# Shaping a minibinder against a Veronia Ig-like domain

An exposed set of β-strands poses an awkward chemical problem. Greasy side chains sit among charged and polar ones, so a binder must cover the former without stranding the latter away from water. Our target, a bacterial Ig-like domain-containing protein from Veronia, presents such a surface to a helical, 92-residue minibinder.

Target sequence: MKKFVTTAAMILASTFAFSASALDMKVIPNSGSAWVEVHNNGVPVAGATVTVDGNSYTTPESGLLFVRISDDEDDRYVFTAEDMAGNKVSKTRLVYKD

Starting binder: NEEEEAGEATEEGIKRRLAEAAKEDPIIAYKHVPNFQKLSDDGKAEFIEGVAEFIKNMKKNVKKADDPEEHLKDIKVFKRVLGILKSMKALQ

Modelled complex:
């Protein structure tokens, strides 16, 4: 019924228009994989949804995900992170074949 | 190489290296080390090997990277983290 921190986020969101610009994601691509870090002003974001290659992942308390991307070729993938307040950030990265 | 890392494995040495890593990329430093500490001995060894393999594969892809300078910076950060992890394992 209630989204995890949705009620608290709505109370704080009376001023959130500026905090939406603080959500950020770092993607470090590698062979068939990527390290993904989701943070807000350098603070890890738990419970964010990261979407890439048609799959969705939820960040743990660390804000860090290791994502396997099965790929026979180098290719570009769009990584999108969305926090529980609905803020989004997207980055495109070249991920190398295995 | 383990002897050098064991020599830097003192509690003070580990704290200093963590503080330096946190200045470059605090989210990486904060998250790799706490997660590593929760692993079993075998899990720690497997994680170290995984990080080392990740670094090796990063080095292979430098020329293809969208931003090779950023890629090299990331390699240096991961190498620092790997050194910290090896020192922590050597202490236990």
């Amino acid at each position: 019924m209630k989204k995890f921190v949705t009620t608290a986020a709505m109370i704080l969101a009376s001023t959130f228009a500026f905090s939406a610009s603080a959500l950020d994601m770092k993607v470090i691509p590698n062979s068939g994989s990527a390290w993904v870090e989701v943070h807000n002003n350098g603070v890890p974001v738990a419970g964010a949804t990261v979407t890439v290659d048609g799959n969705s992942y939820t960040t743990p308390e660390s804000g860090l995900l290791f994502v396997r991307i099965s790929d026979d070729e180098d290719d570009r993938y769009v990584f999108t992170a969305e926090d529980m307040a609905g803020n989004k950030v997207s980055k495109t990265r070249l991920v190398y074949k295995d | 190489n383990e002897e050098e890392e064991a020599g830097e494995a003192t509690e003070e040495g580990i704290k200093r290296r963590l503080a330096e890593a946190a200045k470059e990329d605090p989210i990486i430093a904060y998250k790799h080390v706490p997660n590593f500490q929760k692993l079993s001995d075998d899990g720690k060894a497997e994680f170290i090997e995984g990080v080392a393999e990740f670094i090796k594969n990063m080095k292979k892809n430098v020329k293809k990277a969208d931003d090779p300078e950023e890629h090299l910076k990331d390699i240096k950060v991961f190498k620092r983290v790997l050194g910290i992890l090896k020192s922590m394992k050597a202490l236990q």

Every structure and outcome here comes from computer prediction, with nothing measured at the bench. Each mutant is built on the best design so far, the incumbent, and ranked against it. Mutations are always in the binder, and target residues are labelled as such.

## K31L and F78V

K31 on helix 2 rests against target P44, and F78 on helix 4 against target I28 and W35. In what direction, if any, would K31L with F78V move binding?

Result: Downward, by prediction, so the starting design stays. The mutant has no reliable pose, leaving no contacts to interpret and no way to divide the blame.

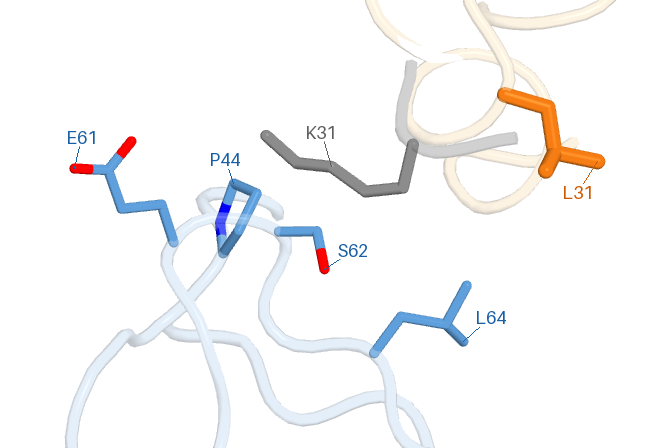
K31L, with the mutant laid onto the earlier pose, shows the old side chain in gray, the new in orange, and target P44, E61, S62 and L64 in blue. Only one of the repeated predictions is pictured each time, with dashes for its possible hydrogen bonds; the description keeps to bonds found in a majority of the models.

## H32L

H32 on helix 2 leans on target W35. Does H32L improve binding?

Result: Yes, predicted binding improves, and H32L is carried forward. Leucine touches target W35 and L64, and binder I27 also reaches that leucine. A nonpolar side chain probably suits this greasy patch better than polar histidine.

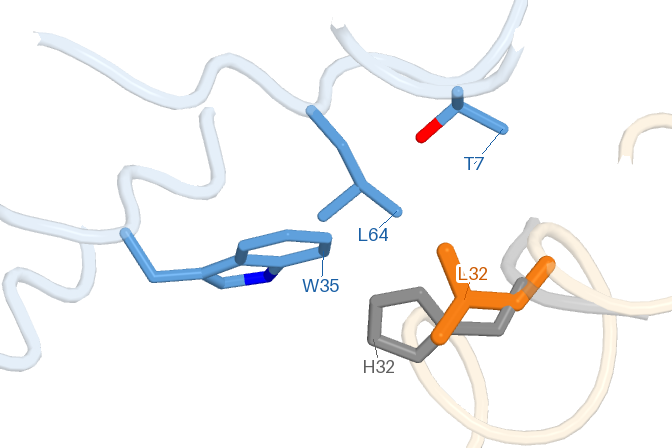
H32L, with the old binder laid onto the new pose, beside target W35 and L64.

## L39K and V51N

Neither loop residue L39 nor V51 on helix 3 touches the target consistently. Do L39K and V51N weaken binding?

Result: No, computed binding looks unaffected, and the incumbent stays. Both new residues also lack steady contacts, which may explain the tolerance despite some shuffling elsewhere.

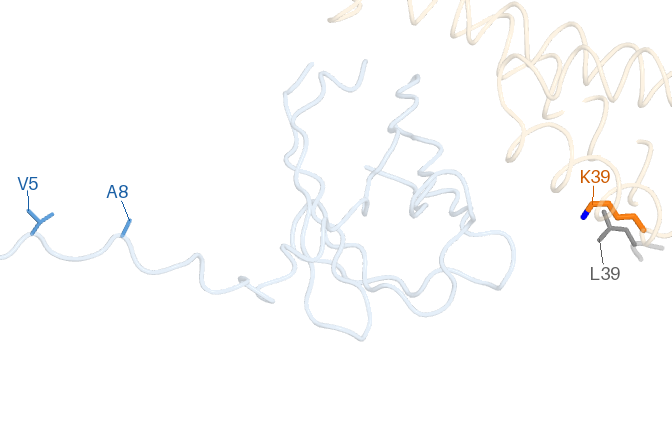
L39K with target V5 and A8.

## F47I

F47 on helix 3 has no regular target partner. What should F47I do to target engagement?

Result: Weaker engagement is predicted, so F47 stays. Isoleucine finds no partner either, and binder I27 loses target P44. The large ring may help support the binder's helices, though the contacts do not establish that.

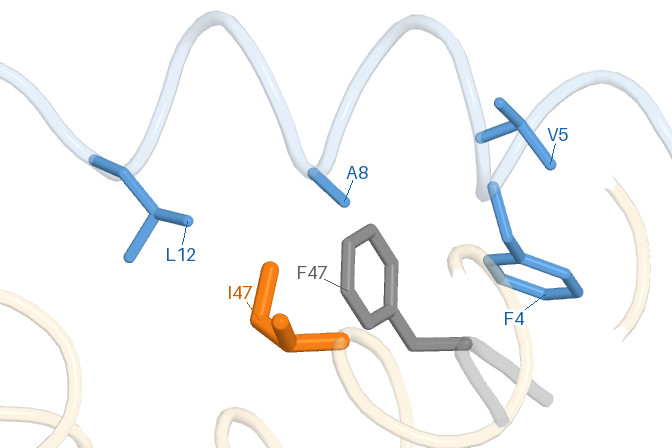
F47I with target F4, V5, A8 and L12.

## E46F

E46, also on helix 3, makes no lasting target contact. Which way, if any, would E46F move binding?

Result: Downward in the model, and the mutation is dropped. Phenylalanine gains no steady contact, while binder N61 trades a hydrogen bond to target N30 for one to the backbone of target D98. The contacts offer no clear explanation.

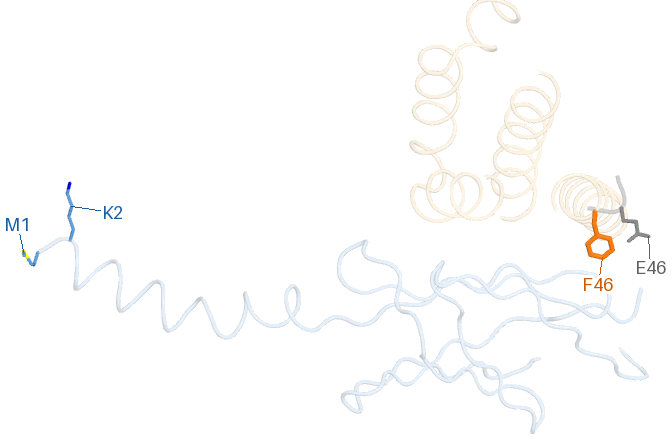
E46F with target M1 and K2.

## K31G and P34M

On helix 2, K31 now lies against target P44 and S62, while P34 has no steady partner. Does K31G with P34M improve binding?

Result: Yes, by a large predicted margin, making this the incumbent. G31 only grazes target S62 and L64, but M34 settles against target E61 and S62. Binder N35 gains hydrogen bonds to target S62 and the L64 backbone, although binder I27 loses target P44 and L64. Removing a long lysine and a rigid proline may let the helix reseat, but neither mutation can be credited alone.

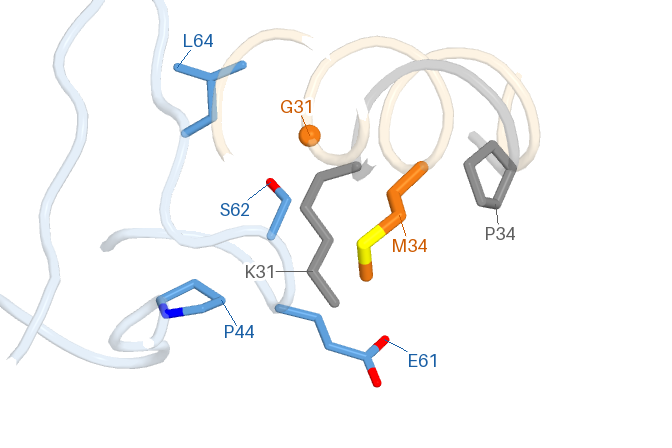
K31G and P34M with target P44, E61, S62 and L64.

## N35W and K64Y

N35 makes those hydrogen bonds, while K64 on helix 3 forms a salt bridge with target D74 and touches target Y96. Do N35W and K64Y weaken binding?

Result: Yes, in the prediction they do, and both are dropped. The new tryptophan keeps the backbone bond and meets target W35 and P60, but lacks the bond to target S62. Y64 retains only target Y96. Binder K38 also loses its salt bridge to target E61, so added bulk apparently fails to repay lost polar contacts.

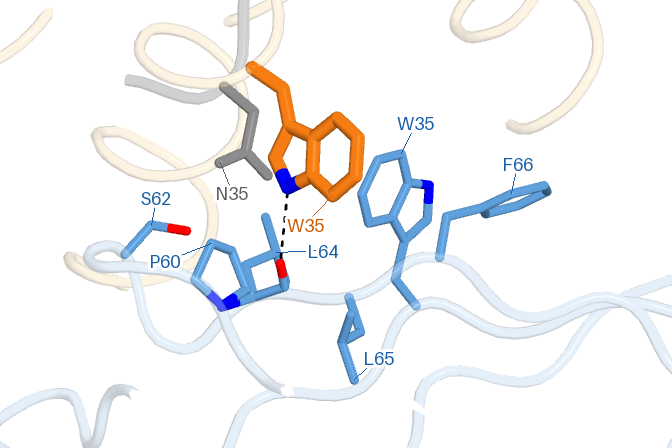
N35W with target W35, P60, S62 and L64.

## D66A and E70Q

Loop residue D66 pairs with target R76 and hydrogen-bonds to the target L94 backbone. E70 on helix 4 pairs with target K26. What should D66A and E70Q do to engagement?

Result: Essentially no change is predicted, and the incumbent stays. A66 has no steady contact, and Q70 merely brushes target K26. The lost salt bridges may be worth little because water competes for their charges.

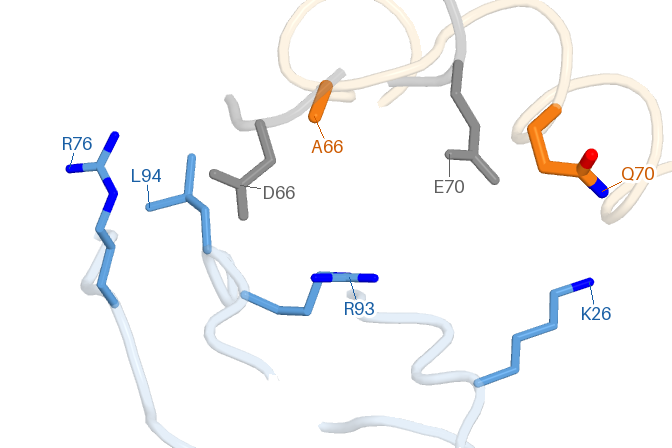
D66A and E70Q with target K26, R76, R93 and L94.

## H71M and D74V

On helix 4, H71 skims target P29 and Y96, and binder D74 forms a salt bridge with target K26. In what direction, if any, would H71M with D74V move binding?

Result: Downward, as computed, so neither is kept. M71 meets target Y96 and V74 meets target I28, but the salt bridge disappears, as does binder N61's bond to target N30. The polar losses may outweigh the new packing.

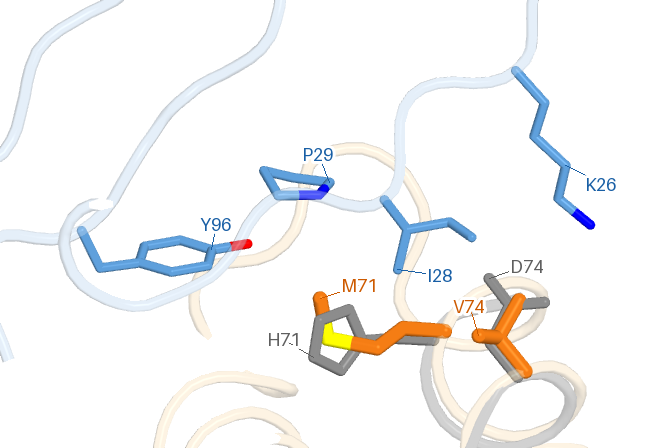
D74V and H71M with target K26, I28, P29 and Y96.

## I27R and G31P

On helix 2, I27 lies across target E37 and H39, while G31 lightly touches target S62 and L64. Does I27R with G31P improve binding?

Result: No, predicted binding is far worse, and the incumbent holds. R27 adds a salt bridge to target E37, and P31 presses on target S62 and L64. However, binder M34, N35 and F47 lose contact with target E61, the L64 backbone and W35, respectively. Proline may distort the helix, or arginine may be costly to bury.

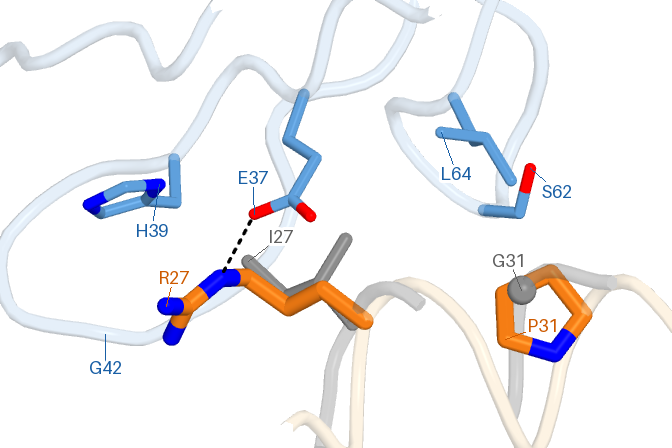
I27R and G31P with target E37, H39, S62 and L64.

## I28N and M34T

Binder I28 on helix 2 contacts target I28 and E37, and M34 contacts target E61 and S62. Do I28N and M34T weaken binding?

Result: Yes, greatly in the model, so both are discarded. N28 makes only glancing contacts and T34 none that persist. These polar replacements probably leave helix 2 poorly packed against the target.

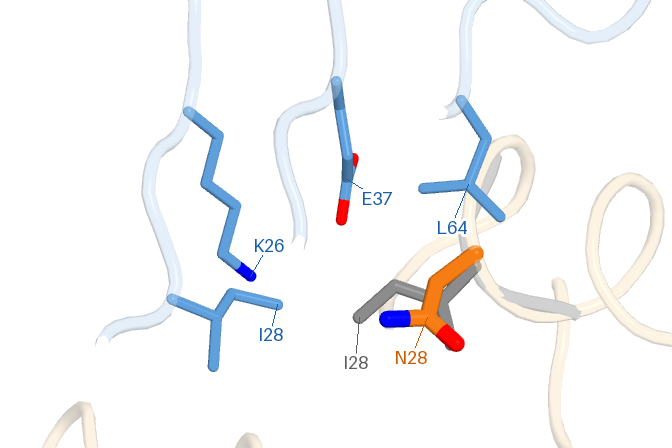
I28N with target K26, I28, E37 and L64.

## F54Y

F54 on helix 3 nestles among target I28, N30, W35 and F66, with a backbone hydrogen bond to target N30. What should F54Y do to engagement?

Result: Expected engagement is about the same, so F54 stays. Tyrosine keeps most of that packing and adds hydrogen bonds to the target backbone at I28 and W35. Binder N35 and N61 lose hydrogen bonds, perhaps cancelling the gain.

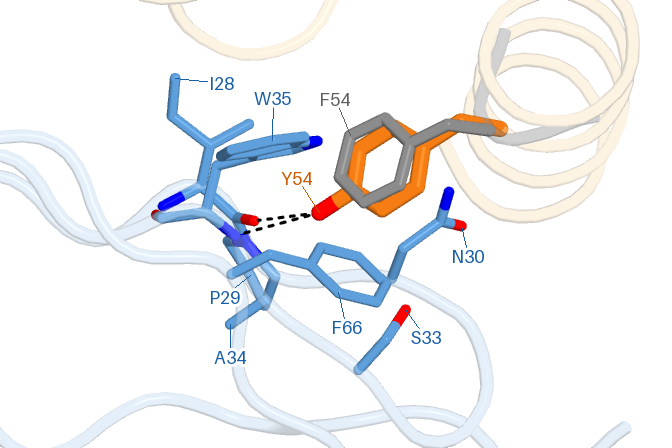
F54Y with target I28, N30, W35 and F66.

## D25K

Loop residue D25 pairs with target K26 but sits near the like charge of target E37. Which way, if any, would D25K move binding?

Result: Predicted binding stays put, as does the incumbent. Lysine loses the salt bridge and sits near positive target K26, plausibly exchanging one repulsion for another.

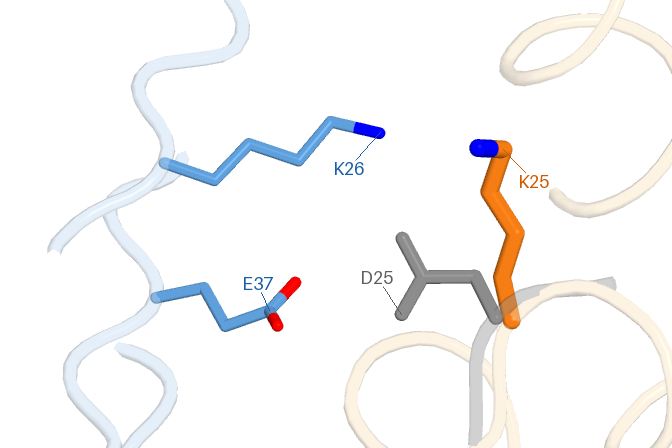
D25K with target K26 and E37.

## A65D and D66E

Loop residue A65 grazes target Y96, while D66 engages target R76 and the L94 backbone. Does A65D with D66E improve binding?

Result: No, the computed effect is roughly neutral, and neither is kept. D65 gains a salt bridge to target R93 and a hydrogen bond to target Y96, while E66 retains only target R76. Polar contacts from this loop again seem to matter little.

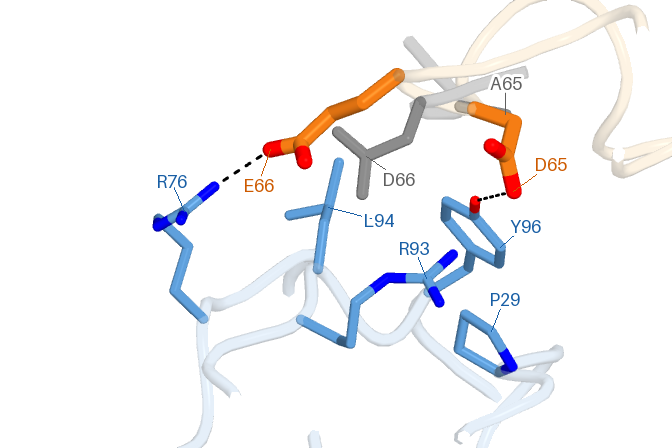
D66E and A65D with target R76, R93, L94 and Y96.

## I28L and F78Q

Binder I28 touches target I28 and E37, and F78 covers target I28 and W35. Do I28L and F78Q weaken binding?

Result: No, they strengthen predicted binding, and both are carried forward. L28 fits against target I28, W35 and L64, while Q78 hydrogen-bonds to target W35. Binder I27, F54 and M58 also gain packing. Leucine may take over the greasy surface as glutamine supplies a polar partner, though their effects cannot be separated.

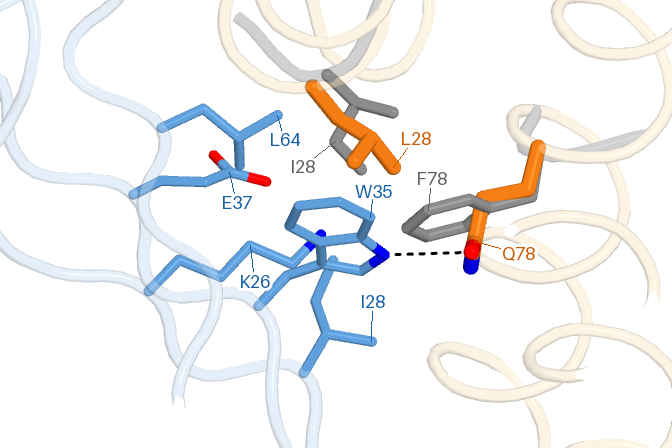
I28L and F78Q with target I28, W35, E37 and L64.

## D25K and K64D

D25 still pairs with target K26, and K64 pairs with target D74 while touching target Y96. What should D25K with K64D do to engagement?

Result: Weaker engagement is predicted, and both are dropped. K25 sits near target K26, and D64 keeps only target Y96. Since D25K alone is neutral in an earlier incumbent, the likelier cause is the charge reversal near target D74.

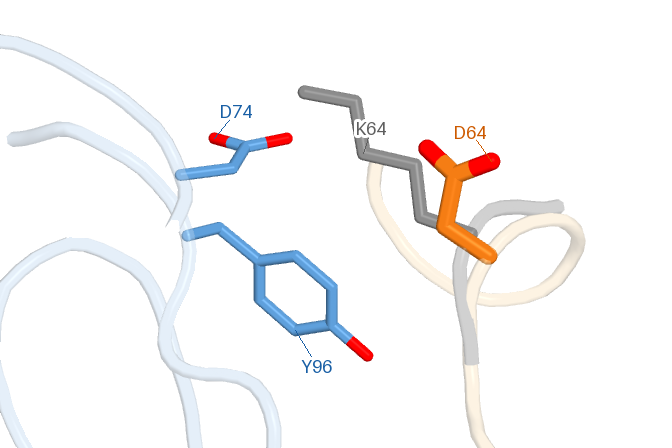
K64D with target D74 and Y96.

## K38H

K38 on helix 2 forms a salt bridge with target E61. In what direction, if any, would K38H move binding?

Result: Modelled binding holds level, and K38 stays. Histidine makes no lasting contact, suggesting that this salt bridge contributes little.

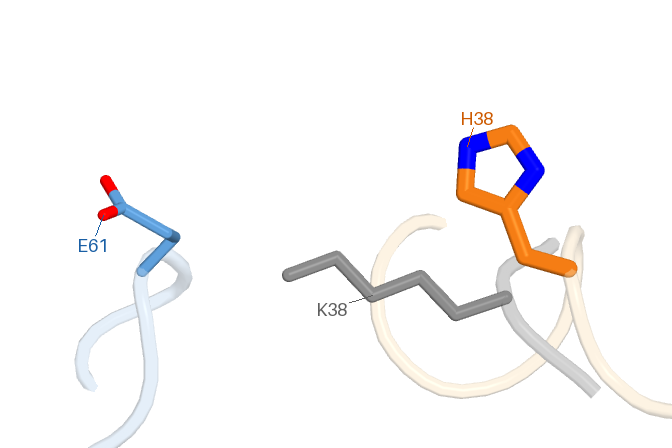
K38H with target E61.

## What this target wants

The best design carries I28L, K31G, H32L, P34M and F78Q. It ranks far above the start, with a confidently predicted interface.

Final binder: NEEEEAGEATEEGIKRRLAEAAKEDPILAYGLVMNFQKLSDDGKAEFIEGVAEFIKNMKKNVKKADDPEEHLKDIKVQKRVLGILKSMKALQ

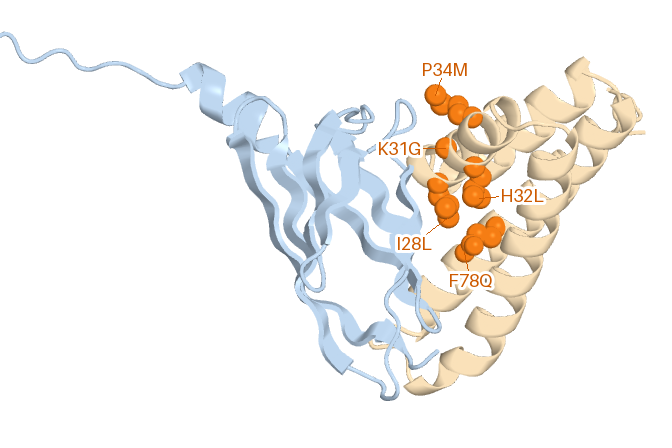
The final complex, with the target pale blue, the binder pale orange and side chains that differ from the start as orange spheres.

The predictions favor nonpolar cover for target I28, W35, L64 and F66, supplied by leucines at binder positions 28 and 32, an aromatic ring at 54 and methionine at 58. Binder I27 and M34 extend the packing, the latter favored together with glycine at 31.

Around that center, they favor hydrogen bonds from binder N35 and Q78, a positive residue at 64 facing target D74, and a negative one at 74 facing target K26, though this evidence comes from paired mutations. Salt bridges from binder positions 25, 38, 66 and 70 appear dispensable.

The predictions discourage arginine at 27 combined with proline at 31, small polar residues at 28 and 34 together, and trading the favored polar contacts for greasy ones. They also disfavor E46F and F47I, a reminder that a residue without steady target contacts is not necessarily free to change.